# Shaping a minibinder against the Vps4 oligomerisation C-terminal domain-containing protein

The binder covers a largely helical surface of its target, a Vps4 oligomerisation C-terminal domain-containing protein from Bilateria, where a hydrophobic patch is bordered by loops and charged side chains. All structures and outcomes here are computed predictions, not laboratory measurements.

Target sequence: MNARKDMFRLDVGRNNNNLTDNDYKILAEKTEGYSGYDINILVKDALMQPVRRVQSATHFKYVSGPSRTDPSVMVHDLLTPCSPGDRGAVAMSWLDVPGDKLAEPILTMQDMLRSLATVKPTVNKADLTKLEAFKNDFGQEG

Starting minibinder of 93 residues: SPYPELTPNAAGRVRWLVRILRRQLANARVTEPELAEVQRRLRRVLKRVAESRYGTEYIPPLRGFRAFFRRVGIDAYAEMLTIILDIMEAAEQ

Initially, the binder engages mainly through helices 1 and 4. On helix 1, Arg13, Trp16, Leu17 and Ile20 cover the patch around the target's Val51 and Trp94. On helix 4, Ala76, Glu79 and Met80 gather around the target's Met48.

## Trial 1: R70L, G73Q and E79I

Predicted binding after R70L, G73Q and E79I is worse than that of the starting design, which is retained. Before the edits, Glu79 forms a salt bridge with the target's Arg52, the backbone of loop residue Gly73 hydrogen-bonds to the target's Lys44, and Arg70 on helix 3 has no steady partner. The variant cannot be placed reliably. Isoleucine cannot keep the salt bridge, but any of the edits could be responsible.

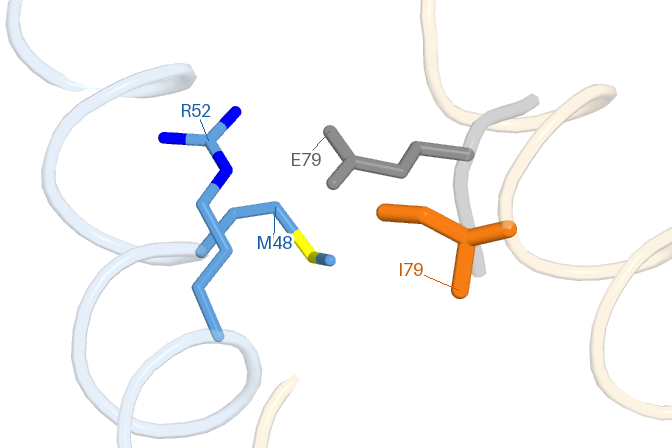
E79I overlaid on the earlier pose, with the old side chain gray, the new one orange and target residues Met48 and Arg52 blue. Throughout, dashed lines are the polar contacts of just the one model drawn; only those that persist from model to model count as bonds in the text.

## Trial 2: R23K, A26E and M80I

Carrying R23K, A26E and M80I, the binder forms a stronger predicted interaction than the starting design does. On helix 1, Lys23 keeps arginine's salt bridge to the target's Glu104 and adds a hydrogen bond to its Asn16, while Glu26 grazes the target's Arg14, where alanine made no lasting contact. Ile80, like methionine, rests against the target's Met48.

The pose shifts: binder Asn9 gains contacts with target Pro98 and Gly99, Trp16 bonds to the backbone of target Ala103, and Trp16 and Ile20 leave target Glu104. No single edit can take the credit, and all three are carried forward.

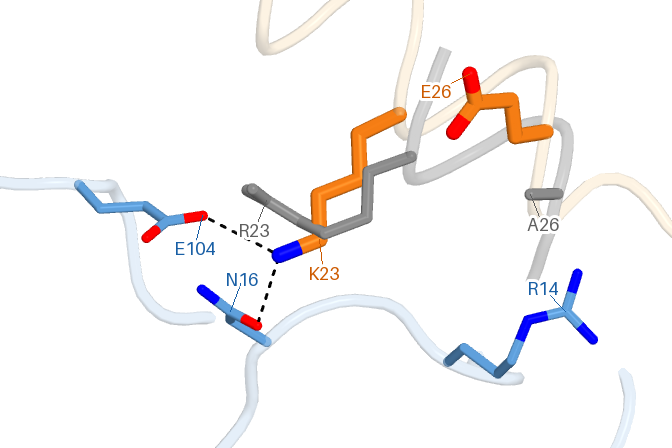
R23K and A26E with target residues Arg14, Asn16 and Glu104.

## Trial 3: P8Q, G12Q and L17Y

Our model suggests that P8Q, G12Q and L17Y together greatly hinder recognition relative to the best design so far. All three sites on helix 1 make only light contact beforehand: Pro8 with target Gly99, Gly12 with target Gly99 and Asp100, and Leu17 with target Val51 and Trp94. No dependable pose emerges, perhaps because larger side chains crowd the helix off the surface.

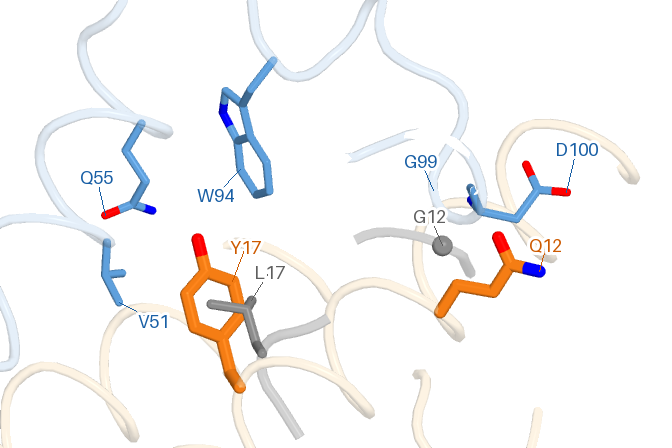
L17Y and G12Q with target residues Val51, Trp94, Gly99 and Asp100.

## Trial 4: G12E

Predicted affinity after G12E stands far below that of the best design so far. Glycine lets helix 1 lie close to the target loop bearing Gly99 and Asp100. Glutamate adds both bulk and a negative charge near that aspartate, and either could explain why the variant finds no settled position.

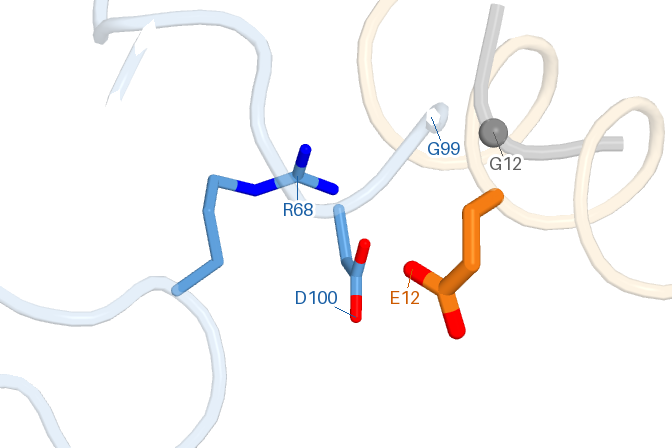
G12E with target residues Arg68, Gly99 and Asp100.

## Trial 5: N9E, R13K and I74V

Modelled binding after N9E, R13K and I74V is far worse than that of the best design so far. Beforehand, Asn9 hydrogen-bonds to the target backbone at Val97 and Gly99, Arg13 does so at Leu95, and the binder's loop residue Ile74 lies against target Lys44. The new placement is uncertain. Disrupted backbone bonds are a plausible cause, although the edits cannot be separated.

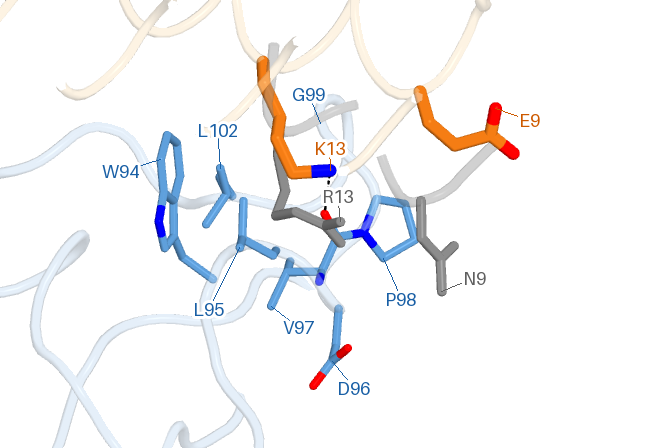
R13K and N9E with the target stretch from Trp94 to Gly99.

## Trial 6: W16K

Carrying W16K, the binder is predicted to interact far more weakly than the best design so far. Trp16 sits among the target's Val51, Val54, Trp94, Leu102 and Pro105. Lysine yields no credible pose, probably because it puts a flexible, charged chain where a broad ring covered nonpolar surface.

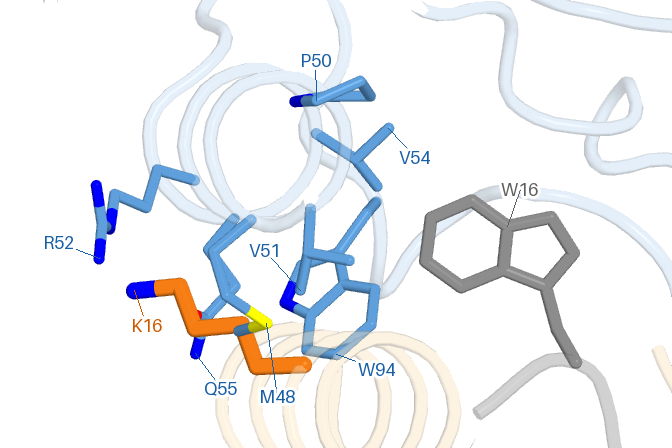
W16K overlaid on the earlier pose, with target residues including Val51, Val54 and Trp94.

## Trial 7: L17Y

Our model suggests that L17Y alone severely hinders recognition compared with the best design so far. Leu17 only brushes the target's Val51 and Trp94, yet tyrosine leaves the complex poorly defined. Light contact need not mean spare room, and the rigid, hydroxyl-bearing ring may not fit. This edit could by itself account for trial 3.

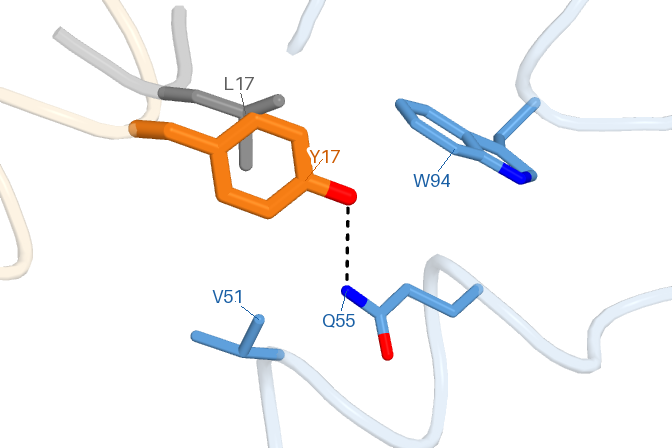
L17Y with target residues Val51, Gln55 and Trp94.

## Trial 8: I20W

Computed affinity after I20W stands below that of the best design so far. Tryptophan retains isoleucine's packing against the target's Val51 and Pro105, reaches its Leu47 and Met48, and hydrogen-bonds to the Leu47 backbone. The binder shifts, and its Asn27 gains a bond to the backbone of target Asp11. These added contacts do not explain the loss, though accommodating the large ring may compromise the overall fit.

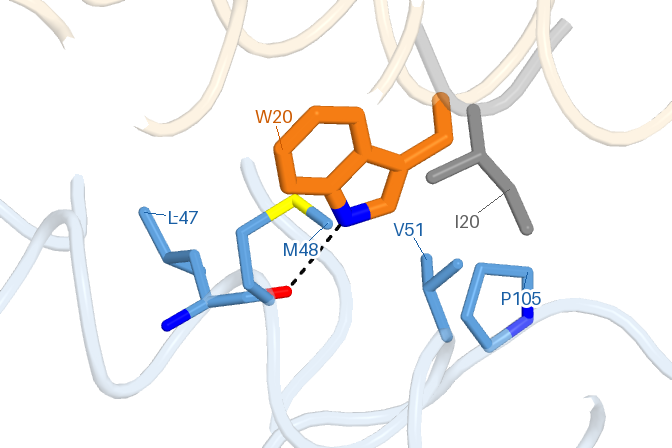
I20W with target residues Leu47, Met48, Val51 and Pro105.

## Trial 9: E79W

Predicted binding after E79W is far worse than that of the best design so far. Glu79 on helix 4 both leans on the target's Met48 and pairs with its Arg52, whereas the tryptophan variant has no reliable pose. Like isoleucine in trial 1, tryptophan lacks the negative charge, suggesting that hydrophobic packing alone is insufficient here.

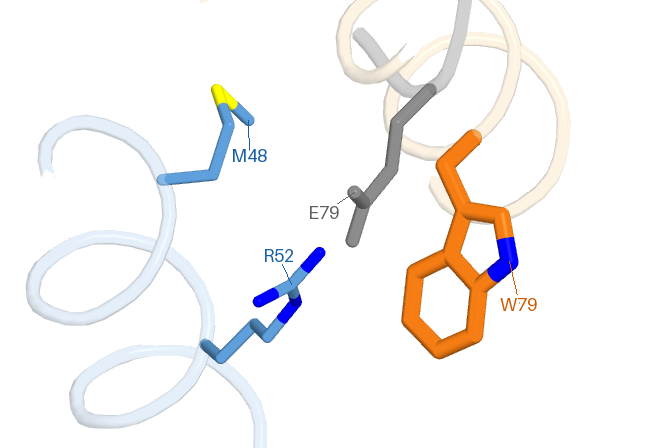
E79W with target residues Met48 and Arg52.

## Trial 10: R13L

Carrying R13L, the binder forms a far weaker modelled interaction than the best design so far. Arg13 lies along the target's Trp94 and Leu95 and hydrogen-bonds to the latter's backbone. Leucine has neither the reach nor a side-chain donor, which may be why no clear arrangement is found.

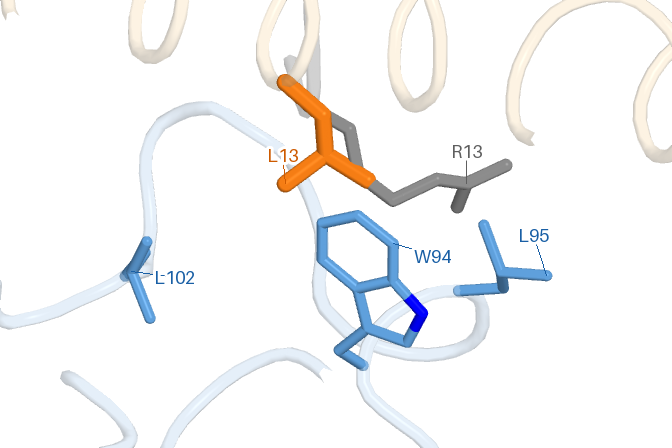
R13L with target residues Trp94, Leu95 and Leu102.

## Trial 11: N9L

Our model suggests that N9L sharply hinders recognition relative to the best design so far. Near the start of helix 1, Asn9 touches the target's Pro98 and bonds to the backbone on either side of it. Leucine is similar in size but gives no trustworthy pose, pointing to the amide's hydrogen bonds as the likely requirement.

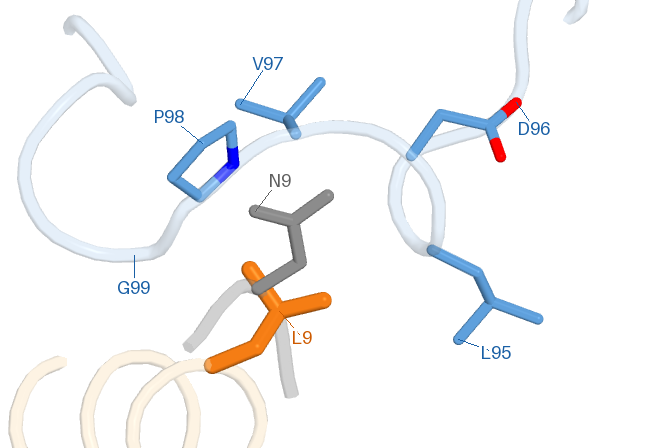
N9L with the target stretch from Leu95 to Gly99.

## Trial 12: W16L

Expected affinity after W16L stands far below that of the best design so far. Leucine preserves hydrophobic character, yet the variant cannot be positioned with confidence. It probably fills too little of the space tryptophan occupies between the target's Val54, Trp94 and Leu102, so charge may not be the whole explanation for W16K.

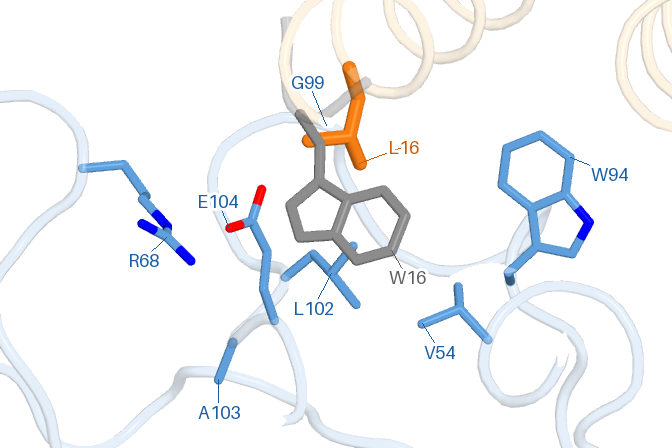
W16L with target residues including Val54, Trp94 and Leu102.

## Trial 13: G12Q

Computed binding after G12Q is far worse than that of the best design so far. Glycine's close approach to the target's Gly99 and Asp100 again gives way to an uncertain pose. Because neutral glutamine fails as glutamate does, lack of room is a likelier cause than charge repulsion alone.

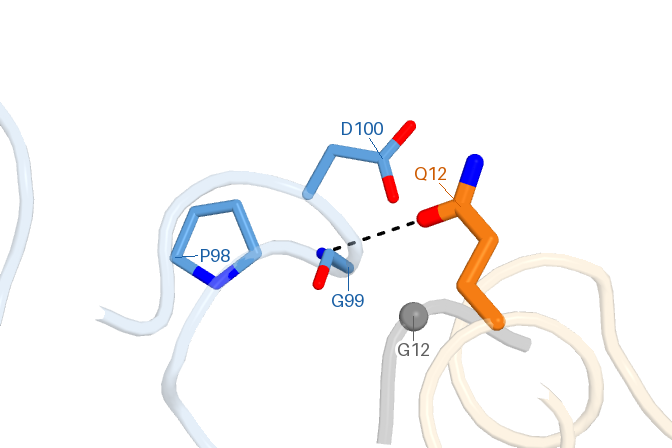
G12Q with target residues Pro98, Gly99 and Asp100.

## Trial 14: I20T

Carrying I20T, the binder is expected to interact far more weakly than the best design so far. Threonine is branched like isoleucine but smaller and polar, presumably a poor match for the target's Val51 and Pro105, and its contacts remain unresolved. Together with I20W, this suggests a preference for a medium-sized nonpolar side chain.

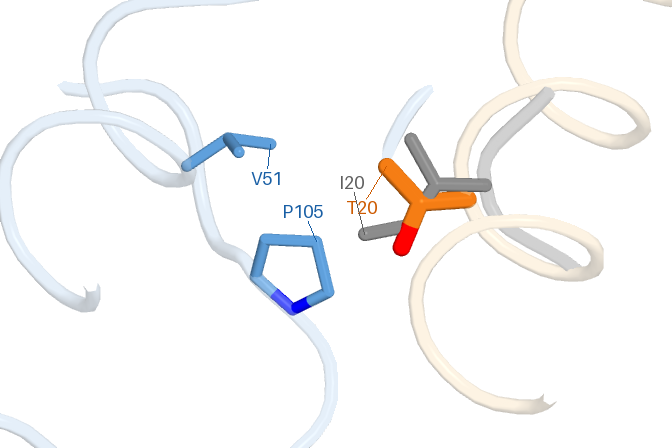
I20T with target residues Val51 and Pro105.

## Trial 15: W16V

Our model suggests that W16V leaves recognition far poorer than in the best design so far. No convincing pose replaces tryptophan's seat in the target's hydrophobic patch. Valine is smaller still than leucine and less favorable in a helix, consistent with an underfilled site.

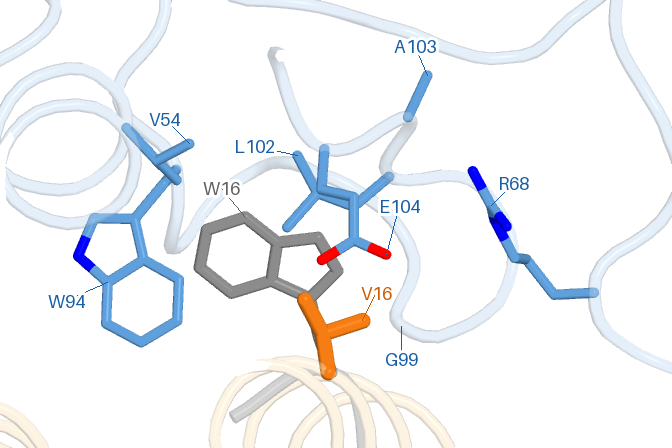
W16V with target residues including Val54, Trp94 and Leu102.

## Trial 16: R71Y

Predicted affinity after R71Y stands far below that of the best design so far. Arg71 on helix 3 has no persistent target contact in that design, and exchanging its positive charge for an aromatic ring leaves the binder's placement in doubt. The contacts do not explain this result.

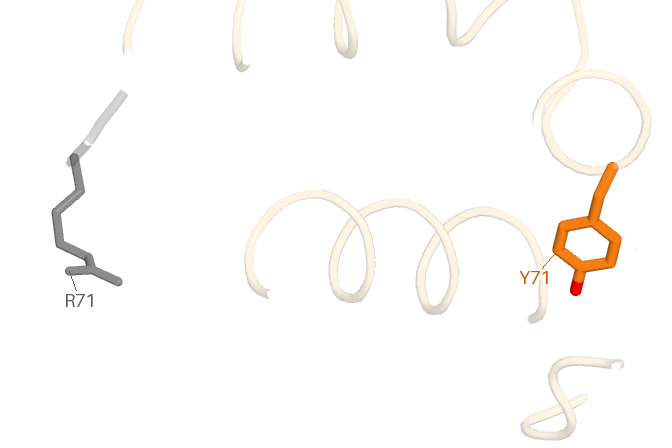
R71Y overlaid on the earlier pose, with no target residue near enough to be drawn.

## Trial 17: R29T

Modelled binding after R29T is about on par with that of the best design so far. In a binder loop, Arg29 lies against the target's Leu10 and forms a salt bridge with its Asp11. Threonine instead hydrogen-bonds to target Asn40, while binder Ala76 gains contact with target Lys44. Gains and losses appear to balance, and the edit is not kept.

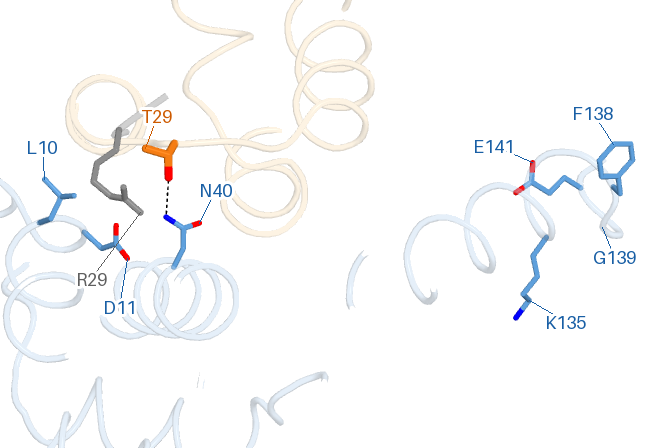
R29T with target residues including Leu10, Asp11 and Asn40.

## Trial 18: R13M

Carrying R13M, the binder forms a far weaker predicted interaction than the best design so far. Methionine could mimic arginine's long stem against the target's Trp94 and Leu95, but no well-defined complex results. As with leucine, the missing feature seems to be the charged, hydrogen-bonding guanidinium group.

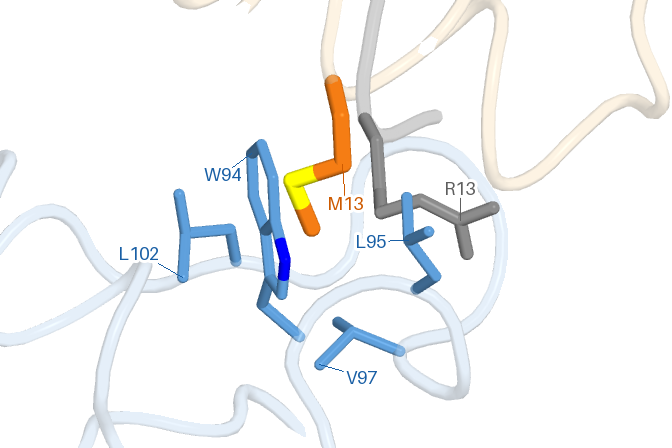
R13M with target residues Trp94, Leu95, Val97 and Leu102.

## Trial 19: W16F

Our model suggests that W16F greatly enhances recognition over the best design so far. Phenylalanine keeps the packing against the target's Val54, Leu102 and Pro105, while giving up its Val51, Trp94 and the Ala103 backbone bond. The pose shifts, bringing binder Val38 on helix 2 against target Phe134 and binder Phe65 on helix 3 against target Phe138. Binder Ala76 moves from target Met48 to Lys44.

Given the results for lysine, leucine and valine, the site seems to need an aromatic ring, and the smaller ring may let the binder settle onto a second hydrophobic patch. The edit is kept.

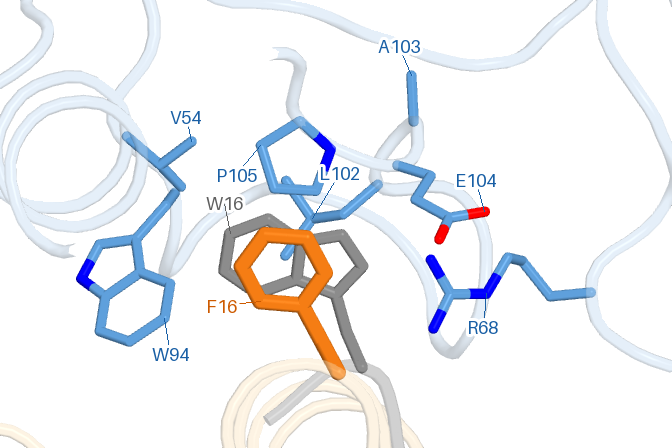
W16F with target residues including Val54, Trp94, Leu102 and Pro105.

## The resulting design and the target's preferences

The best design overall carries W16F, R23K, A26E and M80I, and is predicted to bind far better than the start, with a confidently modelled interface.

Final sequence: SPYPELTPNAAGRVRFLVRILRKQLENARVTEPELAEVQRRLRRVLKRVAESRYGTEYIPPLRGFRAFFRRVGIDAYAEILTIILDIMEAAEQ

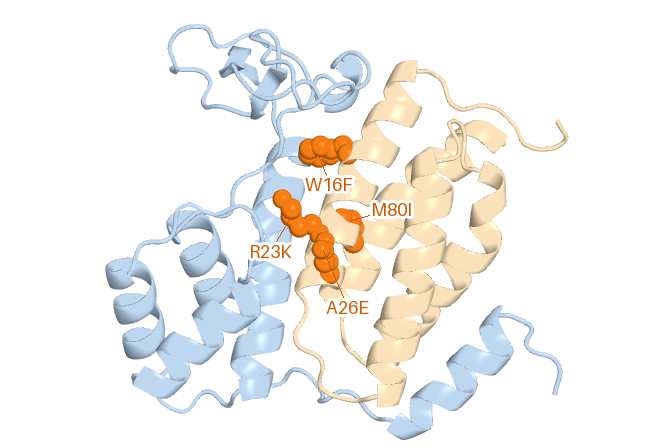
The final complex, with the target pale blue, the binder pale orange and side chains that differ from the start as orange spheres.

The predictions favor an interface centered on binder helix 1. They prefer phenylalanine at position 16 against the target's Val54, Leu102 and Pro105, flanked by the binder's medium-sized aliphatic Leu17 and Ile20. Asn9 supplies an amide for the target backbone, Gly12 leaves clearance, and Arg13 lies along target Trp94 and Leu95. A positive side chain at position 23 pairs with target Glu104.

On helix 4, the predictions favor acidic Glu79 opposite target Arg52 and a nonpolar residue at position 80 against target Met48. The binder's hydrophobic Val38, Phe65 and Phe68 extend the interface over target Phe134 and Phe138. In this pose binder Arg71 also pairs with target Asp137, a possible clue to its earlier sensitivity, whereas position 29 accepts either arginine or threonine.

The changes the predictions disfavor are added bulk at binder positions 12, 17 and 20, a small polar residue at 20, a nonaromatic residue at 16, and hydrophobic replacements for the polar side chains at 9, 13, 71 and 79.